The nanobody covers a mostly helical face of the COX assembly mitochondrial protein from Zoopagales, along with a short loop between helices. The surface mixes exposed hydrophobic side chains with several arginines. Every structure and outcome here is a prediction, with no affinity measurement behind it.

Target sequence: MHTLTRQEEEQLLTEFQKRARKHCDPAIKAFADCATGRTVSVIWACRPLQREMNACLKSYGESGELERMKLELLRQKRARAAAASQASTAETRSE

Starting nanobody: EVQLVESGGGLVQPGGSLRLSCAASGRIYDADFLGWFRQAPGKGRELVASITTSYGVTYYPDSVEGRFTISRDNAKRMVYLQMNSLRAEDTAVYYCAAVEDDDDIFLIVYWGQGTQVTVSS

Co-folded model of the target and the binder:
């Protein structure tokens, strides 16, 4: 049974973060723009935007996208391993 | 009991690098949003980096994209800002901030005291 390496897990999380950023970019930018130039007034002026950003990120995470990405990478690893095993078996038979 | 303490500021030459640290005490480290803001003389505070507690999604405005990197150390409850390729316009007081949603009443923003970054030749 194949598992992901630490490098593969880190790459997967990085790619997930990029996708989440792109998916929620309007909400993230809206909050960031609201927060810029504010110190005290962020308390009530930017609250709806912060909630919208968090809701988008939570919804994206709860969609199961990270798990789907993990399963797809594992399928690719298994397919490569199976192809390599078939080539090795064919080589052994010819001897 | 709620504290954000910045450190690591200083004087640096253009093109140089500097790493800022923010120690977050109590529940503040678990806030939904942690970030770095900067305030140049005579200007308002500008968000320069943020990271969400869920999934670690980062954001940077165009002015620092590719030069600044926010990161966390959960074991130490530290937030970092790595600043590379520094320019004179990056000269500012840098503040660590945490944003917490207090139920349905208010959005609470916690600020540190700030750390000075000066970029000069």
């Amino acid at each position: 049974m194949h598992t992901l390496t630490r490098q593969e897990e880190e790459q997967l999380l990085t790619e997930f973060q990029k996708r989440a950023r792109k998916h929620c970019d309007p909400a993230i930018k809206a909050f960031a723009d609201c927060a810029t130039g504010r110190t005290v007034s962020v308390i009530w002026a930017c609250r709806p935007l912060q909630r919208e950003m968090n809701a988008c990120l939570k919804s994206y995470g709860e969609s199961g996208e990270l798990e789907r990405m993990k399963l797809e990478l594992l399928r690719q690893k298994r397919a490569r391993a199976a192809a390599a095993s078939q080539a090795s078996t064919a080589e052994t038979r010819s001897e | 009991e709620v504290q954000l303490v910045e450190s690591g500021g200083g004087l640096v030459q253009p093109g140089g690098s500097l790493r800022l640290s923010c120690a977050a005490s109590g529940r503040i480290y678990d806030a939904d949003f942690l970030g770095w803001f900067r305030q140049a003389p005579g200007k308002g505070r500008e968000l320069v980096a943020s990271i969400t507690t869920s999934y670690g999604v980062t954001y940077y405005p165009d002015s620092v994209e590719g030069r600044f990197t926010i990161s966390r150390d959960n074991a130490k409850r530290m937030v970092y800002l790595q600043m590379n390729s520094l320019r004179a316009e990056d000269t500012a007081v840098y503040y660590c901030a945490a944003v917490e949603d207090d139920d349905d009443i208010f959005l609470i923003v916690y600020w540190g005291q700030g750390t000075q970054v000066t970029v000069s030749s």

Residues are numbered sequentially along each chain, not by an antibody scheme. At the start, the binder's CDR2 lies along target residues Phe16 to Ala32 and reaches target Leu57. CDR3 meets the target's Phe31 and its Val42 to Arg51 stretch, while the framework rests against the target loop around Thr36. Each mutant is built on the current lead and compared with it.

## Mutant 1: V109A

V109A leaves predicted binding about the same. Val109, in the binder's CDR3, packs against target Val42, whereas the shorter alanine finds no steady partner. That contact seems to contribute little, and the starting design remains the current lead.

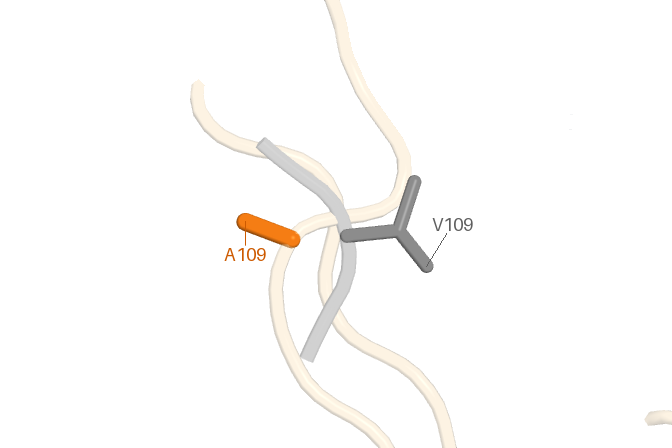
V109A, with the old binder laid onto the new pose and no target residue close enough to draw; close-ups show old side chains in gray, new ones in orange and target residues in blue. Dashes in these pictures mark polar contacts in a single prediction; the discussion ignores those that don't recur across predictions.

## Mutant 2: Y55L/V99I/F106G

Y55L/V99I/F106G comes out far ahead in the prediction and becomes the current lead. In CDR2, Leu55 keeps the tyrosine's backbone hydrogen bond to target Gln17 and its contact with target Gly61, but leans on target Leu57 instead of Phe16. In CDR3, Ile99 sits on target Phe31 as the valine did, while Gly106 gives up the phenylalanine's packing on target Ile43 and Trp44.

Nearby, binder Asp101 and Leu107 gain packing on target Arg47 and Cys46, respectively, and binder Ile105 loses its backbone hydrogen bond to that arginine. Leucine may fit its hydrophobic site better, or glycine may let CDR3 resettle, but the swaps cannot be credited separately.

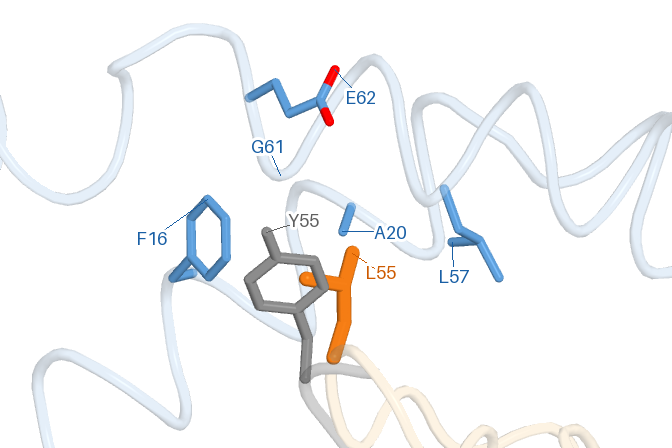
Y55L beside target Phe16, Ala20, Leu57 and Gly61.

## Mutant 3: V57M/T58S

V57M/T58S underperforms badly in silico and is dropped. In the current lead's CDR2, Val57 packs on target Arg21 and Leu57, and Thr58 only grazes the arginine. The mutant cannot be placed reliably, so its contacts are unknown. Both swaps remove a β-branched residue, which could loosen this strand, and methionine may also be too long for the site.

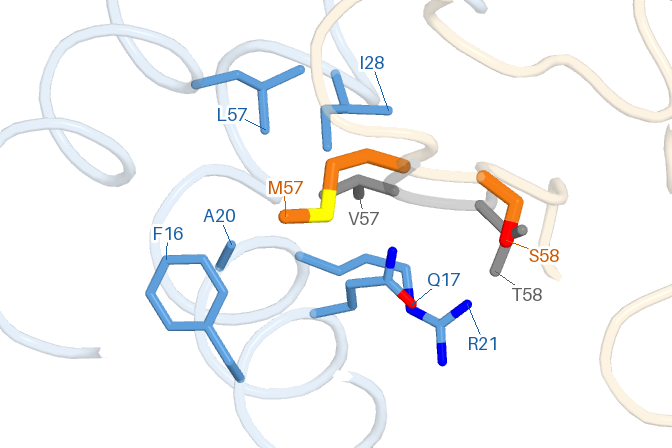
V57M/T58S near target Gln17, Arg21, Ile28 and Leu57.

## Mutant 4: D101G/D102N

With D101G/D102N, predicted binding hardly moves, so the current lead stays. The binder's CDR3 loses the salt bridges from Asp101 to target Arg47 and Arg51, and the backbone hydrogen bond from Asp102 to Arg47. Neighboring Asp103, however, now pairs with that arginine. The acidic loop appears to have enough redundancy for one carboxylate to cover for another.

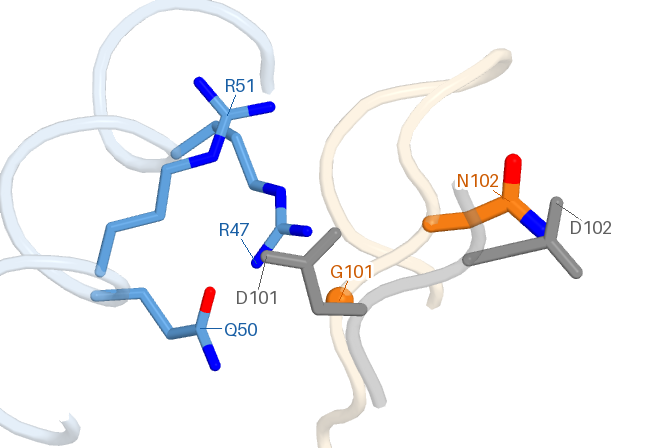
D101G/D102N with target Arg47, Gln50 and Arg51.

## Mutant 5: F33S/L55V

F33S/L55V is predicted to diminish binding sharply and is not kept. Phe33, in CDR1, packs on target Phe31 and Met53, but serine only brushes the methionine. Binder Val55 still reaches target Gln17 and Leu57, while trading Gly61 for Phe16. Binder Gly56 and Val57 gain contacts with target Gln17, and binder Tyr59 lets go of target Lys29. Uncovering the hydrophobic Phe31 patch is a plausible cost, though either swap could be responsible.

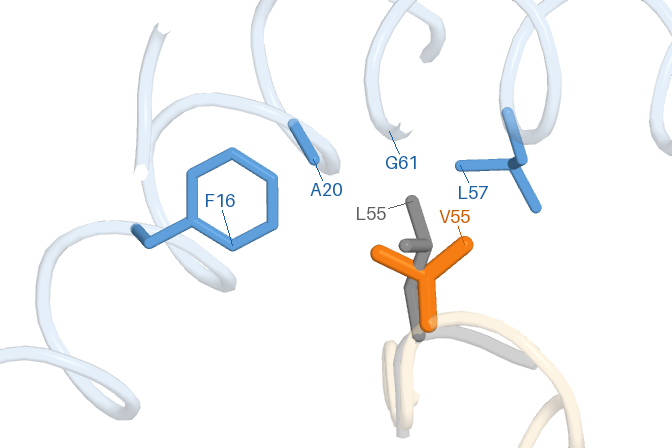
L55V among target Phe16, Ala20, Leu57 and Gly61.

## Mutant 6: F33Y

F33Y outperforms the current lead in silico and takes its place. Binder Tyr33 rests on target Phe31 and Met53, just as the phenylalanine does. The hydrophobic cover is preserved and no new hydrogen bond appears, so the contacts leave the gain unexplained.

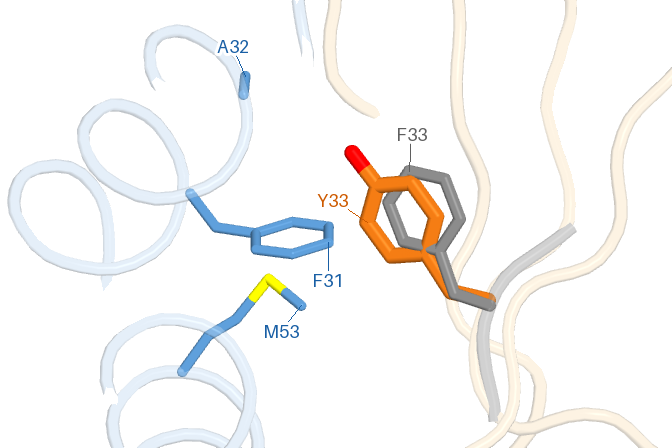
F33Y against target Phe31, Ala32 and Met53.

## Mutant 7: D101E/I105L

D101E/I105L comes out level in the prediction and is not carried forward. In CDR3, Glu101 retains the salt bridges to target Arg47 and Arg51, with its packing shifted from the first to the second. Binder Leu105 skims target Ile43 and Trp44, where isoleucine has no steady contact. The long, flexible arginines can presumably accommodate either length of acid.

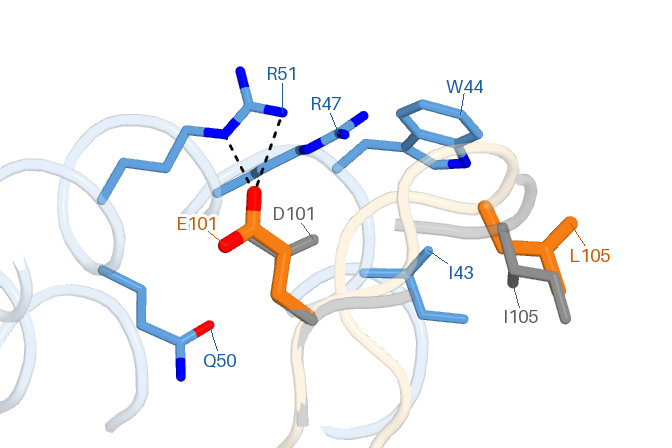
D101E/I105L near target Ile43, Trp44, Arg47 and Arg51.

## Mutant 8: T52I

T52I comes out far behind in the prediction, and the current lead is unchanged. Thr52, in CDR2, packs on target Leu57, and isoleucine adds target Met53. Elsewhere, though, binder Glu46 loses its packing on target Thr36, and binder Ile99 comes off target Phe31. The larger side chain suits its hydrophobic neighbors, but in this background it may shift the nanobody at the expense of other contacts.

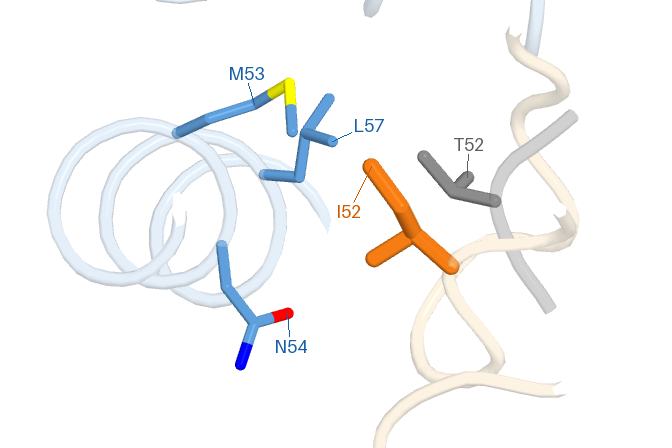
T52I with target Met53, Asn54 and Leu57.

## Mutant 9: D32N/T52L/L55N

A large predicted drop in binding follows D32N/T52L/L55N, which is discarded. In the current lead, CDR1's Asp32 lies just within reach of target Gln50 and Asn54, while binder Thr52 and Leu55 both pack on target Leu57. No dependable pose emerges for the mutant. Putting polar asparagine at binder position 55 may spoil that hydrophobic contact, but the other swaps could also contribute.

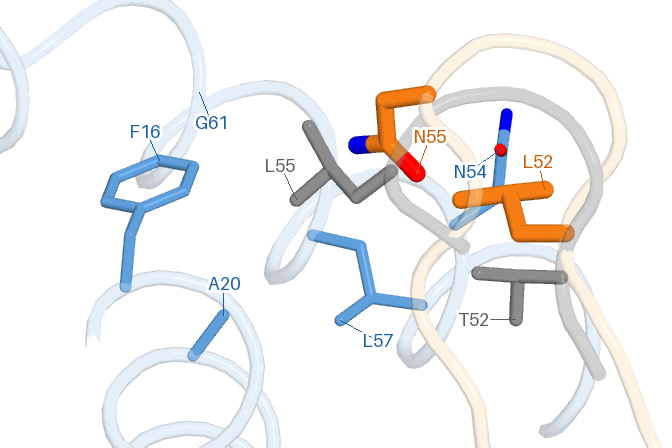
L55N and T52L near target Phe16, Asn54, Leu57 and Gly61.

## Mutant 10: T52A/L55I/V57Y

T52A/L55I/V57Y underperforms by a wide margin in silico and is set aside. In the current lead, all these CDR2 positions touch target Leu57. The swaps shrink one side chain, move the branch point of another and greatly enlarge the last, and the mutant's placement becomes uncertain. Shape probably matters here as well as hydrophobicity, although no single swap can be blamed.

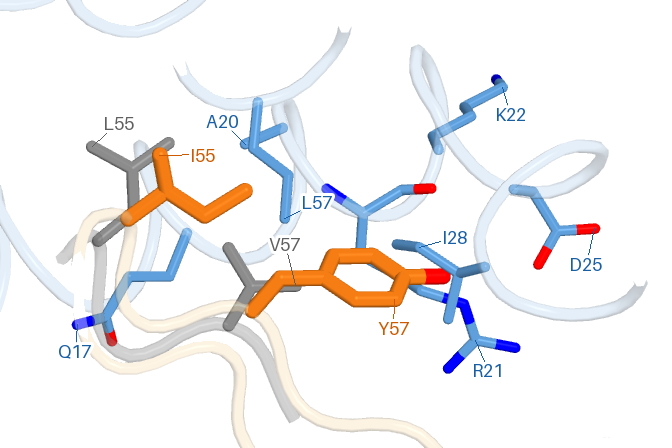
L55I and V57Y laid onto the earlier design's pose, near target Gln17, Arg21, Ile28 and Leu57.

## Mutant 11: G56T

G56T is predicted to diminish binding, so glycine stays. The backbone hydrogen bond at this CDR2 position moves from target Gln17 to Arg21. Binder Leu55 picks up target Phe16, while binder Leu107 loses target Cys46. Glycine allows backbone angles that threonine disfavors, so the swap may distort the CDR2 turn.

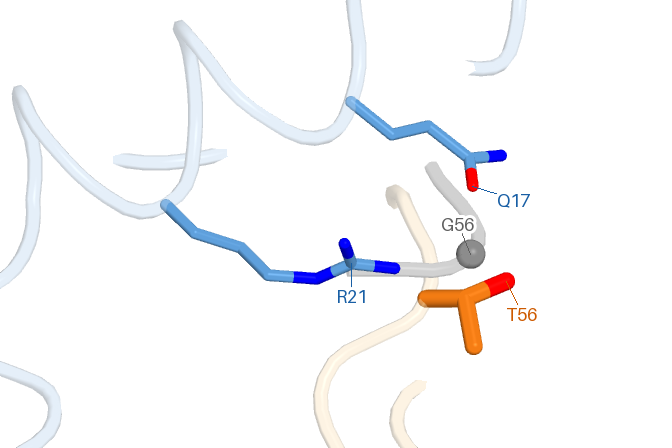
G56T beside target Gln17 and Arg21.

## Mutant 12: V57L/Y59K/D101Y

In the prediction, V57L/Y59K/D101Y comes out far behind, and it goes no further. The current lead uses Val57 against target Arg21 and Leu57, Tyr59 across target Arg21, Ile28, Lys29 and Ala32, and Asp101 against target Arg47 and Arg51. The mutant has no trustworthy pose to compare. Lysine at binder position 59 would bring positive charge to an already basic patch. Since Asp101 could be spared in mutant 4, the CDR2 swaps are the likelier cause, though a bulky Tyr101 could do its own harm.

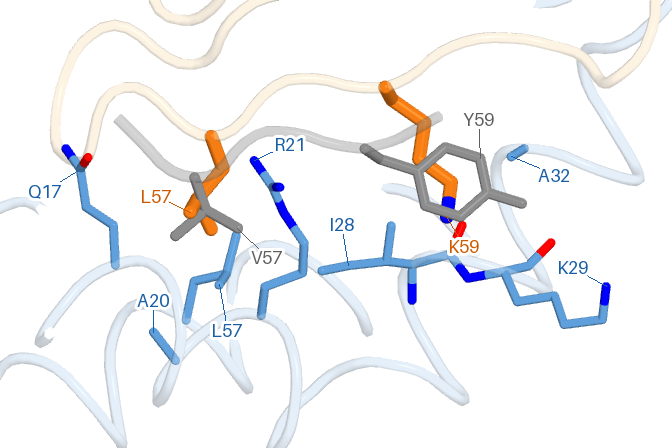
Y59K and V57L near target Arg21, Ile28, Lys29, Ala32 and Leu57.

## Mutant 13: T52I/V109A

T52I/V109A is predicted to boost binding and becomes the current lead. Binder Ile52 now spans target Ile28, Met53 and Leu57, where threonine reaches only the leucine. Binder Ala109 packs on target Ile43 in place of the valine's contact with Val42. Binder Leu55 gains target Phe16, and binder Val57 releases target Leu57.

T52I alone fares much worse on this same background, and V109A alone makes little difference to the starting design, so the swaps appear to depend on each other. Perhaps the smaller residue in CDR3 lets the nanobody settle with Ile52 properly seated.

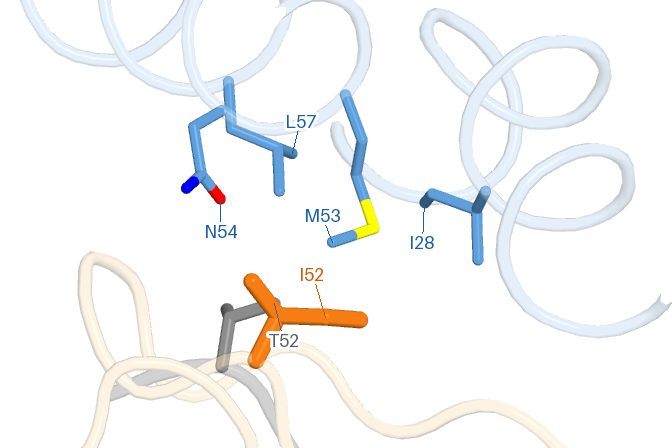
T52I among target Ile28, Met53, Asn54 and Leu57.

## Mutant 14: Y59M

Y59M underperforms severely in silico, and tyrosine is retained. In CDR2, Tyr59 lies across target Ile28, Lys29 and Ala32, whereas the methionine mutant has no convincing pose. This lone swap shows that the position matters. A broad, rigid ring probably covers the helix surface in a way that a flexible chain cannot.

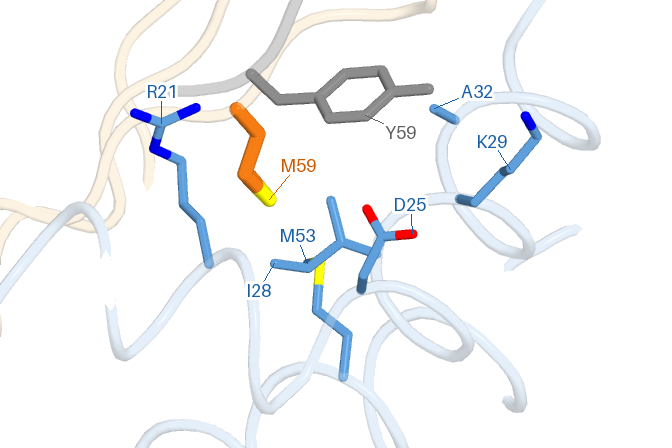
Y59M near target Arg21, Asp25, Ile28, Lys29 and Ala32.

## Mutant 15: S54N

S54N makes no real difference to predicted binding and is not adopted. Ser54, in the binder's CDR2, has only a glancing contact with target Leu57, while its replacement hydrogen bonds to the backbone of the target's Asn54. The new bond may do little more than replace one to water.

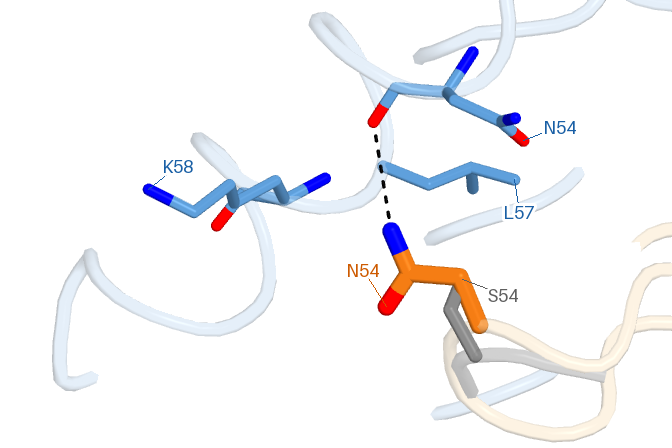
S54N next to target Asn54, Leu57 and Lys58.

## Mutant 16: Y33I

Y33I performs on a par with the current lead in silico, so Tyr33 remains. Binder Ile33 still packs on target Phe31 and Met53, although binder Ile99 and Leu107 both lose touch with that phenylalanine. In this background, a sizeable hydrophobic side chain seems sufficient, with or without a ring.

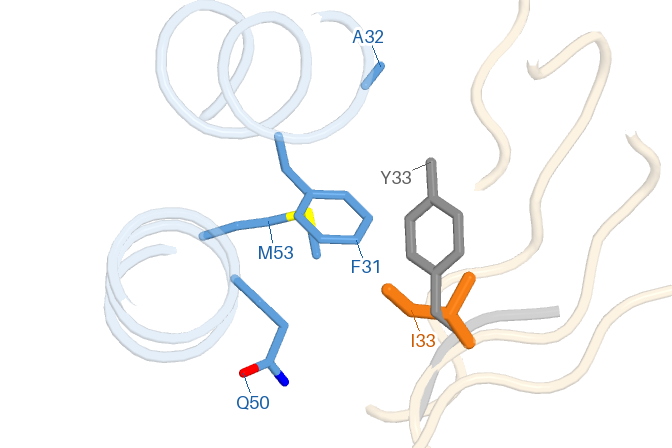
Y33I with target Phe31, Ala32, Gln50 and Met53.

## The design and its target

The best design overall is mutant 13, which carries F33Y/T52I/Y55L/V99I/F106G/V109A. It comes out far ahead of the start in the prediction, with moderate confidence in the modelled interface.

Final sequence: EVQLVESGGGLVQPGGSLRLSCAASGRIYDADYLGWFRQAPGKGRELVASIITSLGVTYYPDSVEGRFTISRDNAKRMVYLQMNSLRAEDTAVYYCAAIEDDDDIGLIAYWGQGTQVTVSS

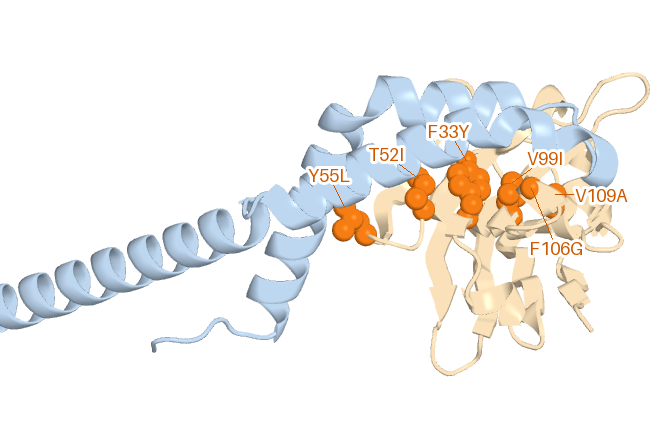
The whole final complex, with the target in pale blue, the binder in pale orange and side chains that differ from the start as orange spheres.

The predictions favor closely fitted hydrophobic cover on this target, with CDR2 the most sensitive region. There they favor Leu55 against target Phe16 and Leu57, glycine at 56, compact Val57 against target Gln17 and Arg21, and the Tyr59 ring over target Ile28 to Ala32. Binder Ile52 fills the patch formed by target Ile28, Met53 and Leu57, but is favored only in company with the small Ala109.

Target Phe31 suits a substantial hydrophobic partner at binder position 33, such as tyrosine or isoleucine, with binder Ile99 and Leu107 alongside. Target Arg47 and Arg51 are met by an acidic CDR3, whose carboxylates can move without a predicted penalty. The framework's Phe37 and Arg45 to Leu47 hold target Ala32 to Gly37, though no swap tests them.

The predictions argue against replacing binder Tyr59 with a flexible chain or Gly56 with threonine. Less certainly, because these swaps come in combinations, they also disfavor larger residues at binder position 57 and small polar ones at 33 or 55. An added contact does not by itself improve predicted binding, so each swap needs to be weighed against the fit of the whole interface.